The target is a stress-response A/B barrel domain-containing protein from Geodermatophilaceae, possibly a single domain of it. The site is largely helical, with adjoining loop and strand residues, and the binder is a nanobody.

Target sequence: MLRHVVLFTWTEDTDPATRAATIAALRRLPEEVGGMTSFAIGPDLGLREGNAHTALVADFPDEEAYRGYATDERHLAVIAEHVTPHLAARSAVQYEVPTP

Starting nanobody: QVQLQESGGGLVQAGGSLRLSCTTSGRTSSRLLVSWFRQAPGEEREFVGAIFLSGGSTYYADSVKGRFTISRDNAKNTFYLQMNSLKTEDTAVYYCAAIADDGGVLGPPFIYWGQGTQVTVSS

Predicted structure:
């Protein structure tokens, strides 16, 4: 099983309503695009200075499913419309986890 | 790495048309998405539209649907934003950006921005 993790940092001029709208748009990706076995996204709790602002975790059955999601035009359109205008920084990792 | 340069901005009357160009250089793989954004003073940056390089599919913000068209030159590294039926609220600095898929931890395909070109729509 492949776990995909993304950390987002939004620009300072991105207000809280815009951050919430971006999270809501990304949360629709399982329904609109599919291919994952689990999907979660949420804002950082603010427990430490310097944290990223939002985290996304998605699990895929294999690398082929992840690549299908990663290159899907609907996924890329959501990124371009909702993420890209407000993104200050992004970090991502994909790693293998045991299948339950 | 991708470099982008916008051109074609200027002053135009409301109801008029303008075509912006975005010239790309460097490694412009077939999986890149070229997008147009705009920002007016004091506003958040706004998505305008995008073209997917591999298939040529286009996608537009609701505020510009039916008025703006994105296209690509077959033989060149050039993308166009055709803006018709311009309104004063279309006044902004327009940016093109190359957006790659997130194909890996060390993949270079992040967001590459141009410098912007000013569009001013007068009444």
């Amino acid at each position: 099983m492949l776990r995909h993790v993304v950390l987002f940092t939004w620009t300072e001029d991105t207000d809280p309503a815009t951050r919430a709208a971006t999270i809501a748009a990304l949360r629709r990706l399982p329904e609109e695009v599919g291919g994952m076995t689990s999907f979660a996204i949420g804002p950082d709790l603010g427990l430490r200075e310097g944290n990223a602002h939002t985290a996304l975790v998605a699990d895929f059955p294999d690398e082929e499913a992840y690549r299908g999601y990663a290159t899907d035009e609907r996924h890329l359109a959501v990124i371009a419309e909702h993420v890209t205008p407000h993104l200050a920084a992004r970090s991502a990792v994909q790693y293998e986890v045991p299948t339950p | 790495q991708v470099q982008l340069q916008e051109s074609g901005g200027g002053l135009v009357q409301a109801g008029g048309s303008l075509r912006l160009s975005c010239t790309t250089s460097g490694r412009t793989s077939s999986r890149l998405l070229v997008s147009w954004f705009r920002q007016a003073p004091g506003e958040e940056r706004e998505f305008v539209g995008a073209i997917f390089l591999s298939g040529g599919s286009t996608y537009y913000a609701d505020s510009v649907k039916g008025r703006f068209t994105i296209s690509r030159d077959n033989a060149k590294n050039t993308f166009y934003l055709q803006m018709n039926s311009l309104k004063t609220e279309d006044t902004a600095v327009y940016y093109c950006a190359a957006i790659a898929d997130d194909g890996g931890v060390l993949g270079p395909p992040f967001i590459y921005w141009g410098q912007g070109t000013q569009v001013t729509v007068s009444s």

Numbering is sequential along each chain, without an antibody scheme. All structures and binding outcomes here are computational estimates, and none has been measured.

At the start, the nanobody's CDR2 meets target Glu73, Leu76 and Ala77, while its framework residues Phe37, Phe47 and Trp113 cover target Ala80, Glu81, Thr84 and Pro85. Each design is compared with the parent sequence, the best one so far.

## Design 1: CDR3

What does G103I do? The modelled interface stays about the same, and the substitution is dropped. Binder Gly103 only grazes target Tyr66, and the larger isoleucine finds no lasting partner.

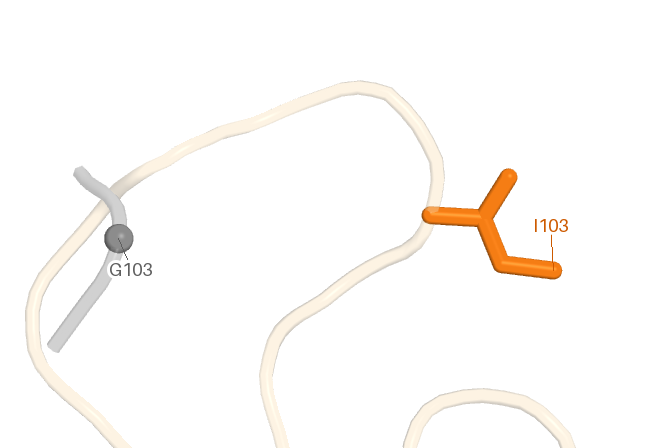
G103I, with the old binder laid onto the new pose, the old residue gray and the new orange; target residues, blue in close-ups, are too distant to appear here. The close-ups each come from a single predicted structure, whose polar contacts are dashed; the text follows the consensus of the predictions, so the two can differ.

## Design 2: CDR3

How do L106P and G107D fare together? The modelled interface improves, and this becomes the parent sequence. Neither position holds a steady target contact before or after, so direct contacts do not explain the gain. The pose shifts, perhaps because adding proline and removing glycine restrict the loop.

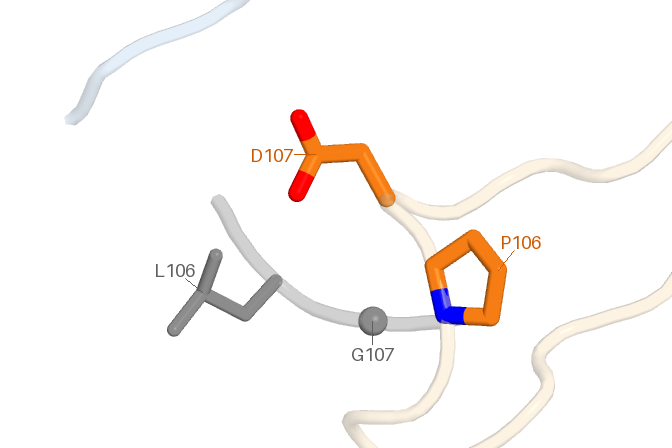
L106P and G107D, with no target residue near enough to draw.

## Design 3: CDR2

What follows from F52K? The modelled interface deteriorates sharply, so the parent sequence stays. Binder Phe52 lies against target Glu73, Leu76 and Ala77. Lysine could in principle pair with the glutamate, but this nanobody cannot be placed reliably. Losing the ring's broad nonpolar surface is a likely cause.

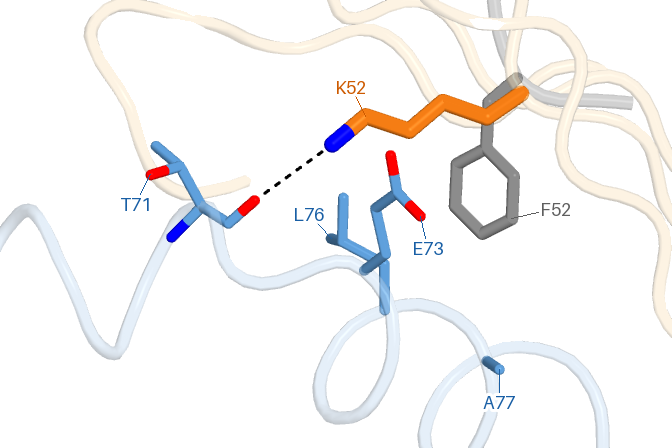
F52K beside target Thr71, Glu73, Leu76 and Ala77.

## Design 4: CDR2

What about S57D with Y59A? The pair is rejected after a large deterioration of the modelled interface. In the parent sequence, Ser57 brushes target Glu73 and Tyr59 rests on target Ala77; afterwards no dependable pose emerges. Aspartate may repel the glutamate, and alanine removes the ring's packing, but their effects cannot be separated.

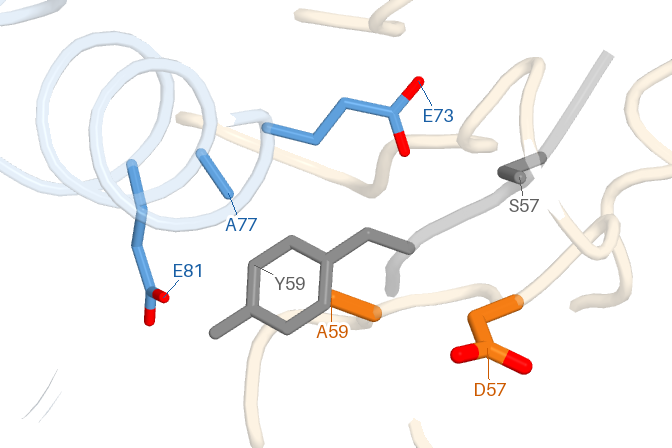
S57D and Y59A with target Glu73, Ala77 and Glu81.

## Design 5: CDR3

Where does I99T lead? It improves the modelled interface and is carried forward. Binder Ile99 sits against target Ala80 and Thr84, whereas the smaller, more polar threonine has no steady contact. Elsewhere, binder Asp107 gains a hydrogen bond to target His4, so the benefit may be indirect, through how CDR3 settles.

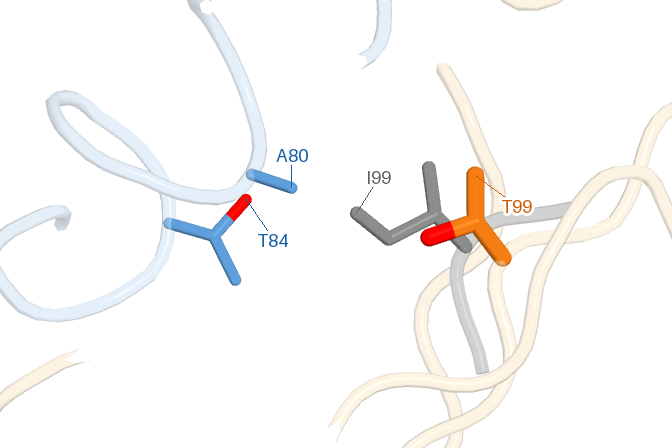
I99T near target Ala80 and Thr84.

## Design 6: CDR3

What happens with V105E, D107W and I111Y? The modelled interface deteriorates, and none is kept. Binder Val105 packs against target Tyr66 and Arg67, while glutamate only skims the arginine. Binder Asp107 hydrogen-bonds to target His4, Tyr66 and Gln94 and forms a salt bridge with Arg90; tryptophan merely leans on that arginine. Binder Tyr111 loses isoleucine's contact with target Thr84. Any of these losses could contribute.

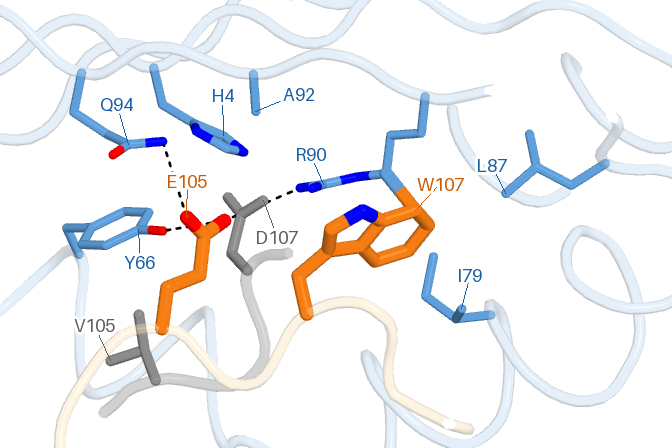
V105E and D107W among target residues including His4, Tyr66, Arg90 and Gln94.

## Design 7: CDR1 and CDR2

How does the nanobody take L32I with F52W? Its modelled interface deteriorates greatly, and the parent sequence stands. Binder Ile32 loses leucine's contact with target Leu76. Binder Trp52 gains a hydrogen bond to target Glu73 but leaves Ala77, and binder Asp107 loses its bonds to target His4 and Tyr66. Both substitutions are chemically conservative, so shape may be the problem.

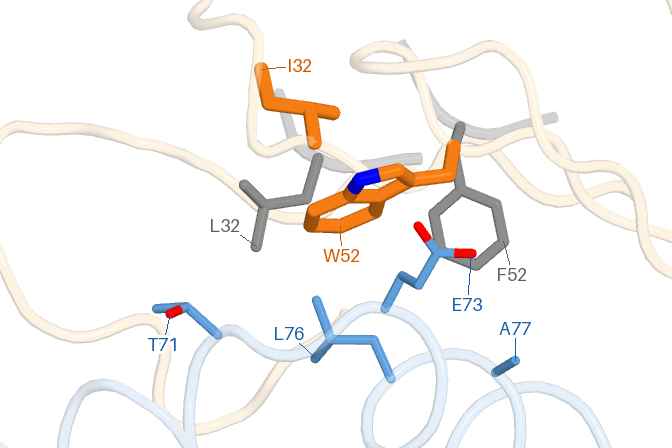
L32I and F52W with target Thr71, Glu73, Leu76 and Ala77.

## Design 8: CDR3

What is the effect of P106S? Little changes in the modelled interface, and proline stays. Its packing on target Thr71 gives way to serine's glancing contact with target Ala70 and Thr71, and binder Asp107 loses its bond to target His4. Neither original contact appears essential.

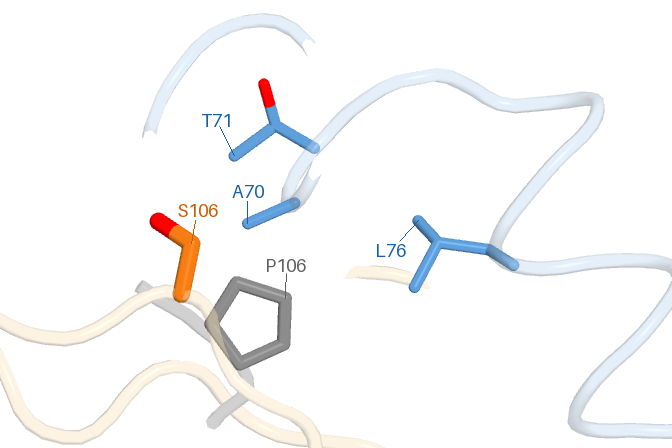
P106S beside target Ala70, Thr71 and Leu76.

## Design 9: CDR3

What if P106L and D107G restore two starting residues, alongside P109L? The modelled interface holds roughly level, leaving the parent sequence in place. Binder Leu106 meets target Arg67 instead of Thr71, binder Gly107 gives up aspartate's polar network, and position 109 remains without a steady partner. The contacts do not explain why losing that network costs so little.

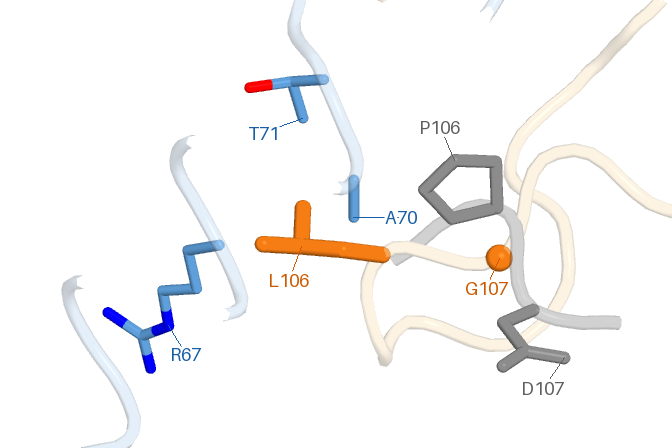
P106L and D107G near target Arg67, Ala70 and Thr71, with the old binder laid onto the new pose.

## Design 10: CDR2 and CDR3

How do Y59N and P108D turn out? The modelled interface deteriorates steeply, and both are discarded. Binder Tyr59 covers target Ala77 and Glu81 and hydrogen-bonds to the latter; the shorter asparagine scarcely reaches either. Binder Asp108 loses proline's faint contact with target Arg90 and forms no salt bridge. Tyrosine's removal, shared with design 4, is a plausible cause, though it is not isolated.

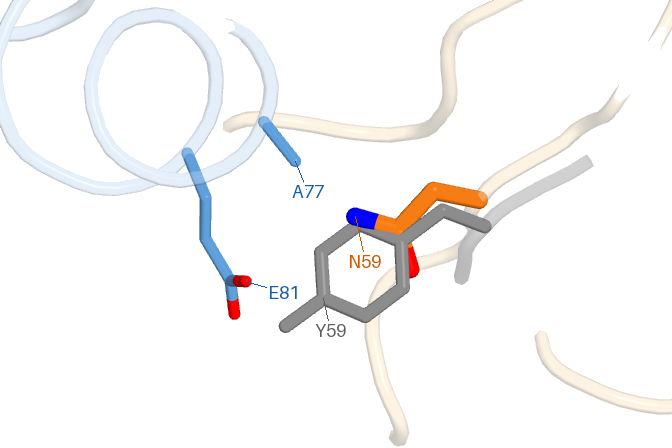
Y59N beside target Ala77 and Glu81.

## Design 11: CDR3

And P108A alone? It leaves the modelled interface essentially unchanged and is not adopted. Only the slight contact with target Arg90 disappears. Proline seems dispensable here, which points to Y59N or the added negative charge as the trouble in the previous design.

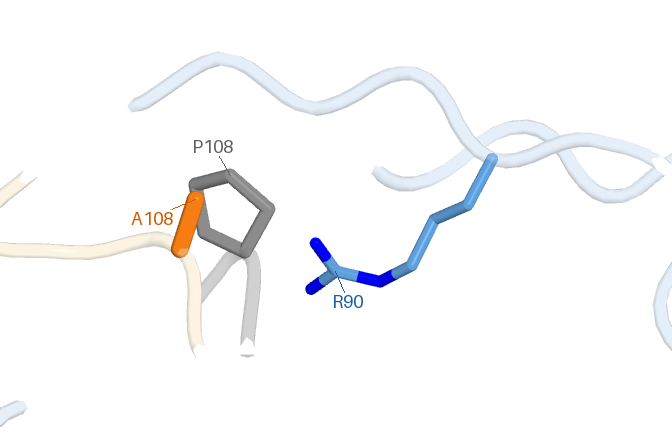
P108A near target Arg90.

## Design 12: CDR1 and CDR3

What comes of L33P, V105A and D107T? A severe deterioration of the modelled interface rules them out. In the parent sequence, Leu33 lightly touches target Leu76 and Ala80, Val105 meets target Tyr66 and Arg67, and Asp107 pairs with target Arg90. The new pose is too uncertain to read. Lost side-chain contacts could matter, as could a backbone distorted by proline.

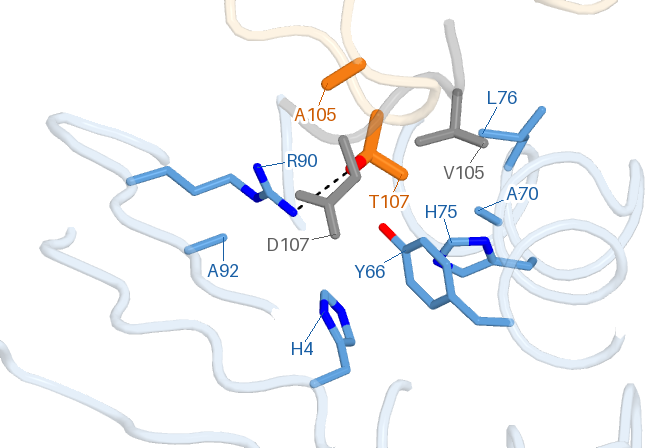
V105A and D107T with target residues including His4, Tyr66, Ala70 and Arg90.

## Design 13: CDR2 and CDR3

What do F52S, D107R and P109V bring? The modelled interface deteriorates, so the parent sequence remains. Binder Ser52 hydrogen-bonds to target Glu73 but lacks phenylalanine's packing on Leu76 and Ala77. Binder Arg107, now sharing the charge of target Arg90, has no steady contact, nor does binder Val109. The pose shifts as well, making the cause hard to assign.

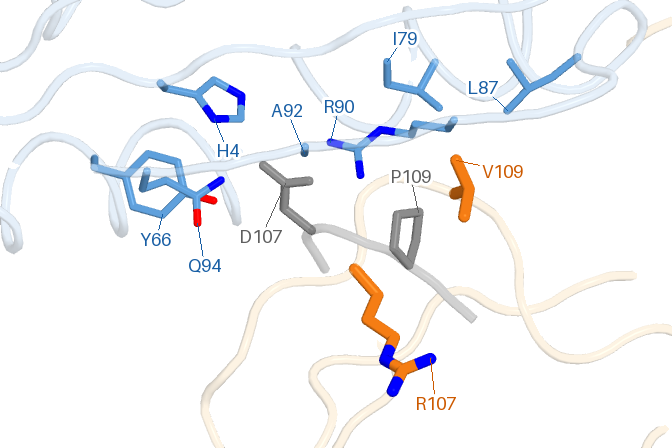
D107R and P109V among target residues including Tyr66, Ile79, Leu87 and Arg90.

## Design 14: CDR3

How do V105A and D107T behave by themselves? The modelled interface is much as before, and the pair is set aside. Both positions lose their steady target contacts at little apparent cost. Design 12 differs only by L33P, which implicates that proline, perhaps because it constrains the backbone and removes a hydrogen-bond donor.

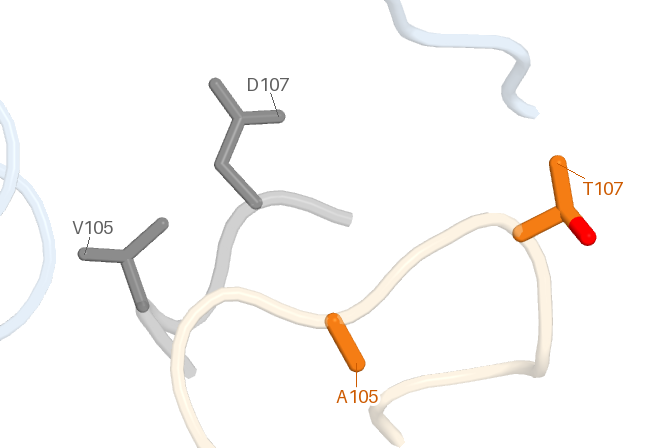
V105A and D107T, with the old binder laid onto the new pose and no target residue close enough to draw.

## Design 15: CDR3

What does D107G do on its own? The modelled interface neither improves nor deteriorates appreciably, and aspartate is retained. Glycine just brushes target Ala70, giving up the hydrogen bonds and the salt bridge to target Arg90. Those interactions may barely repay the cost of stripping water from the charged groups.

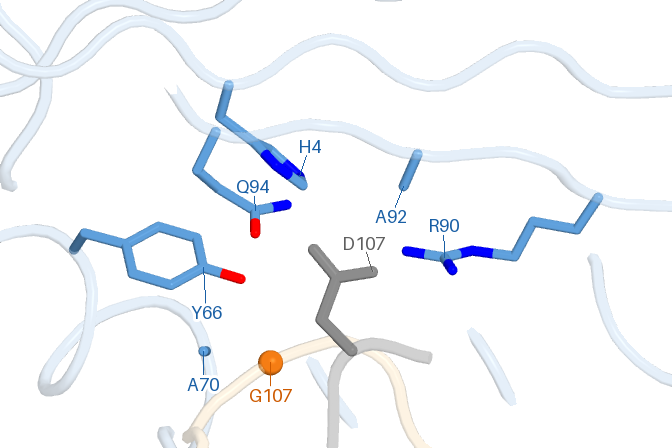
D107G with target residues including His4, Tyr66, Ala70, Arg90 and Gln94.

## Design 16: CDR2 and CDR3

Where do F52Y, P106Q and I111Q lead? The modelled interface deteriorates greatly, and none is carried forward. Binder Tyr52 hydrogen-bonds to the backbone of target Thr71 but loses Ala77 as the pose shifts. The glutamines give up the packing of binder Pro106 on target Thr71 and binder Ile111 on target Thr84. A new hydrogen bond apparently fails to offset the lost fit.

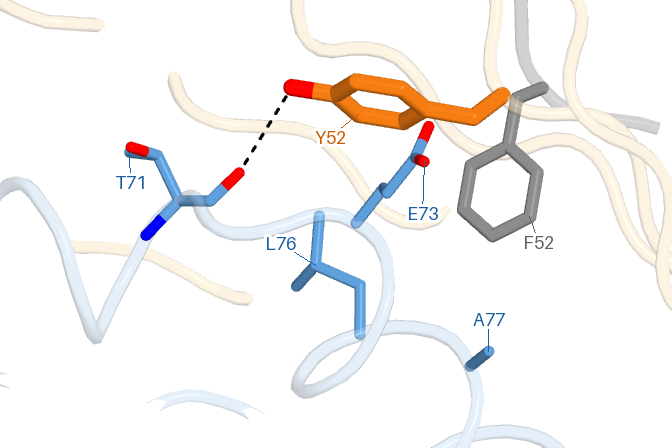
F52Y beside target Thr71, Glu73, Leu76 and Ala77.

## Design 17: CDR1 and CDR3

What results from R31I, G104D and P109H? The modelled interface improves, and all three are kept. None of the old residues has a steady target contact, and neither does binder Ile31. Binder Asp104 makes a backbone hydrogen bond with target Arg67. Binder His109 nestles against target Phe8, Ile79, Val83, Leu87 and Arg90, hydrogen-bonding to the arginine. A flat ring with polar nitrogens plausibly suits this nonpolar patch with a charged edge, although no substitution can take sole credit.

Nearby, binder Pro108 gains packing on target His75 and Leu76, while binder Asp107 loses its hydrogen bonds to target His4 and Tyr66.

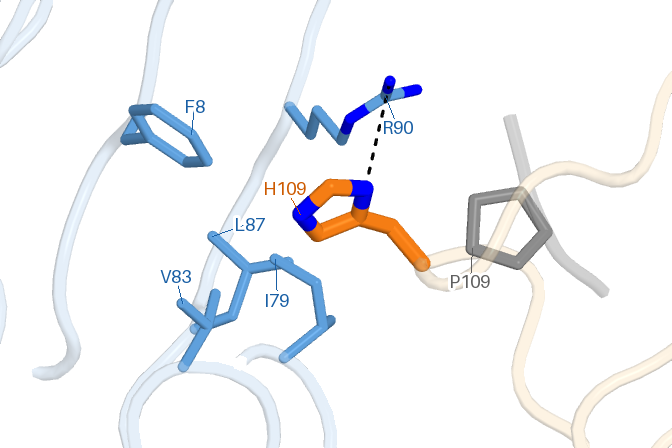
P109H with target Phe8, Ile79, Val83, Leu87 and Arg90.

## What the predictions favor

Design 17 is the best overall, carrying R31I, I99T, G104D, L106P, G107D and P109H. Its modelled interface is greatly improved over the start and is predicted with confidence.

Final nanobody: QVQLQESGGGLVQAGGSLRLSCTTSGRTSSILLVSWFRQAPGEEREFVGAIFLSGGSTYYADSVKGRFTISRDNAKNTFYLQMNSLKTEDTAVYYCAATADDGDVPDPHFIYWGQGTQVTVSS

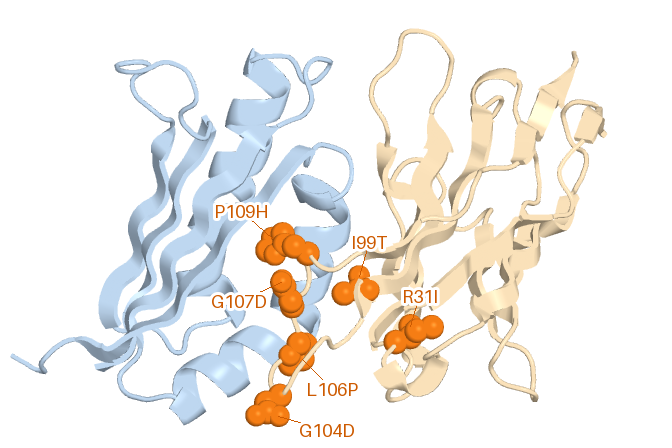
The whole final complex, with the target pale blue, the binder pale orange and the side chains that differ from the start as orange spheres.

The predictions favor closely fitted aromatic rings in CDR2: Phe52 on target Glu73, Leu76 and Ala77, and probably Tyr59 on target Ala77 and Glu81. Binder Leu33 adds nonpolar packing on target Leu76, as Ile111 does on target Thr84. The framework's Phe37, Phe47 and Trp113 extend this surface, though no design tests them.

In CDR3, they favor threonine over isoleucine at 99, and a combination that places Asp104 by target Arg67 and His109 in the patch around target Phe8 and Ile79. Binder positions 105 to 108 tolerate several replacements in the earlier parent sequence, even at the expense of a salt bridge.

The changes to avoid are proline at binder position 33, lysine at 52 and, less certainly, short side chains at 59 or replacement of Ile111. Serine, tyrosine and tryptophan at 52 appear only in combinations, but each adds a hydrogen bond and loses target Ala77 in a design whose modelled interface deteriorates. On this helical face, the predictions favor preserving the packing over adding a polar contact.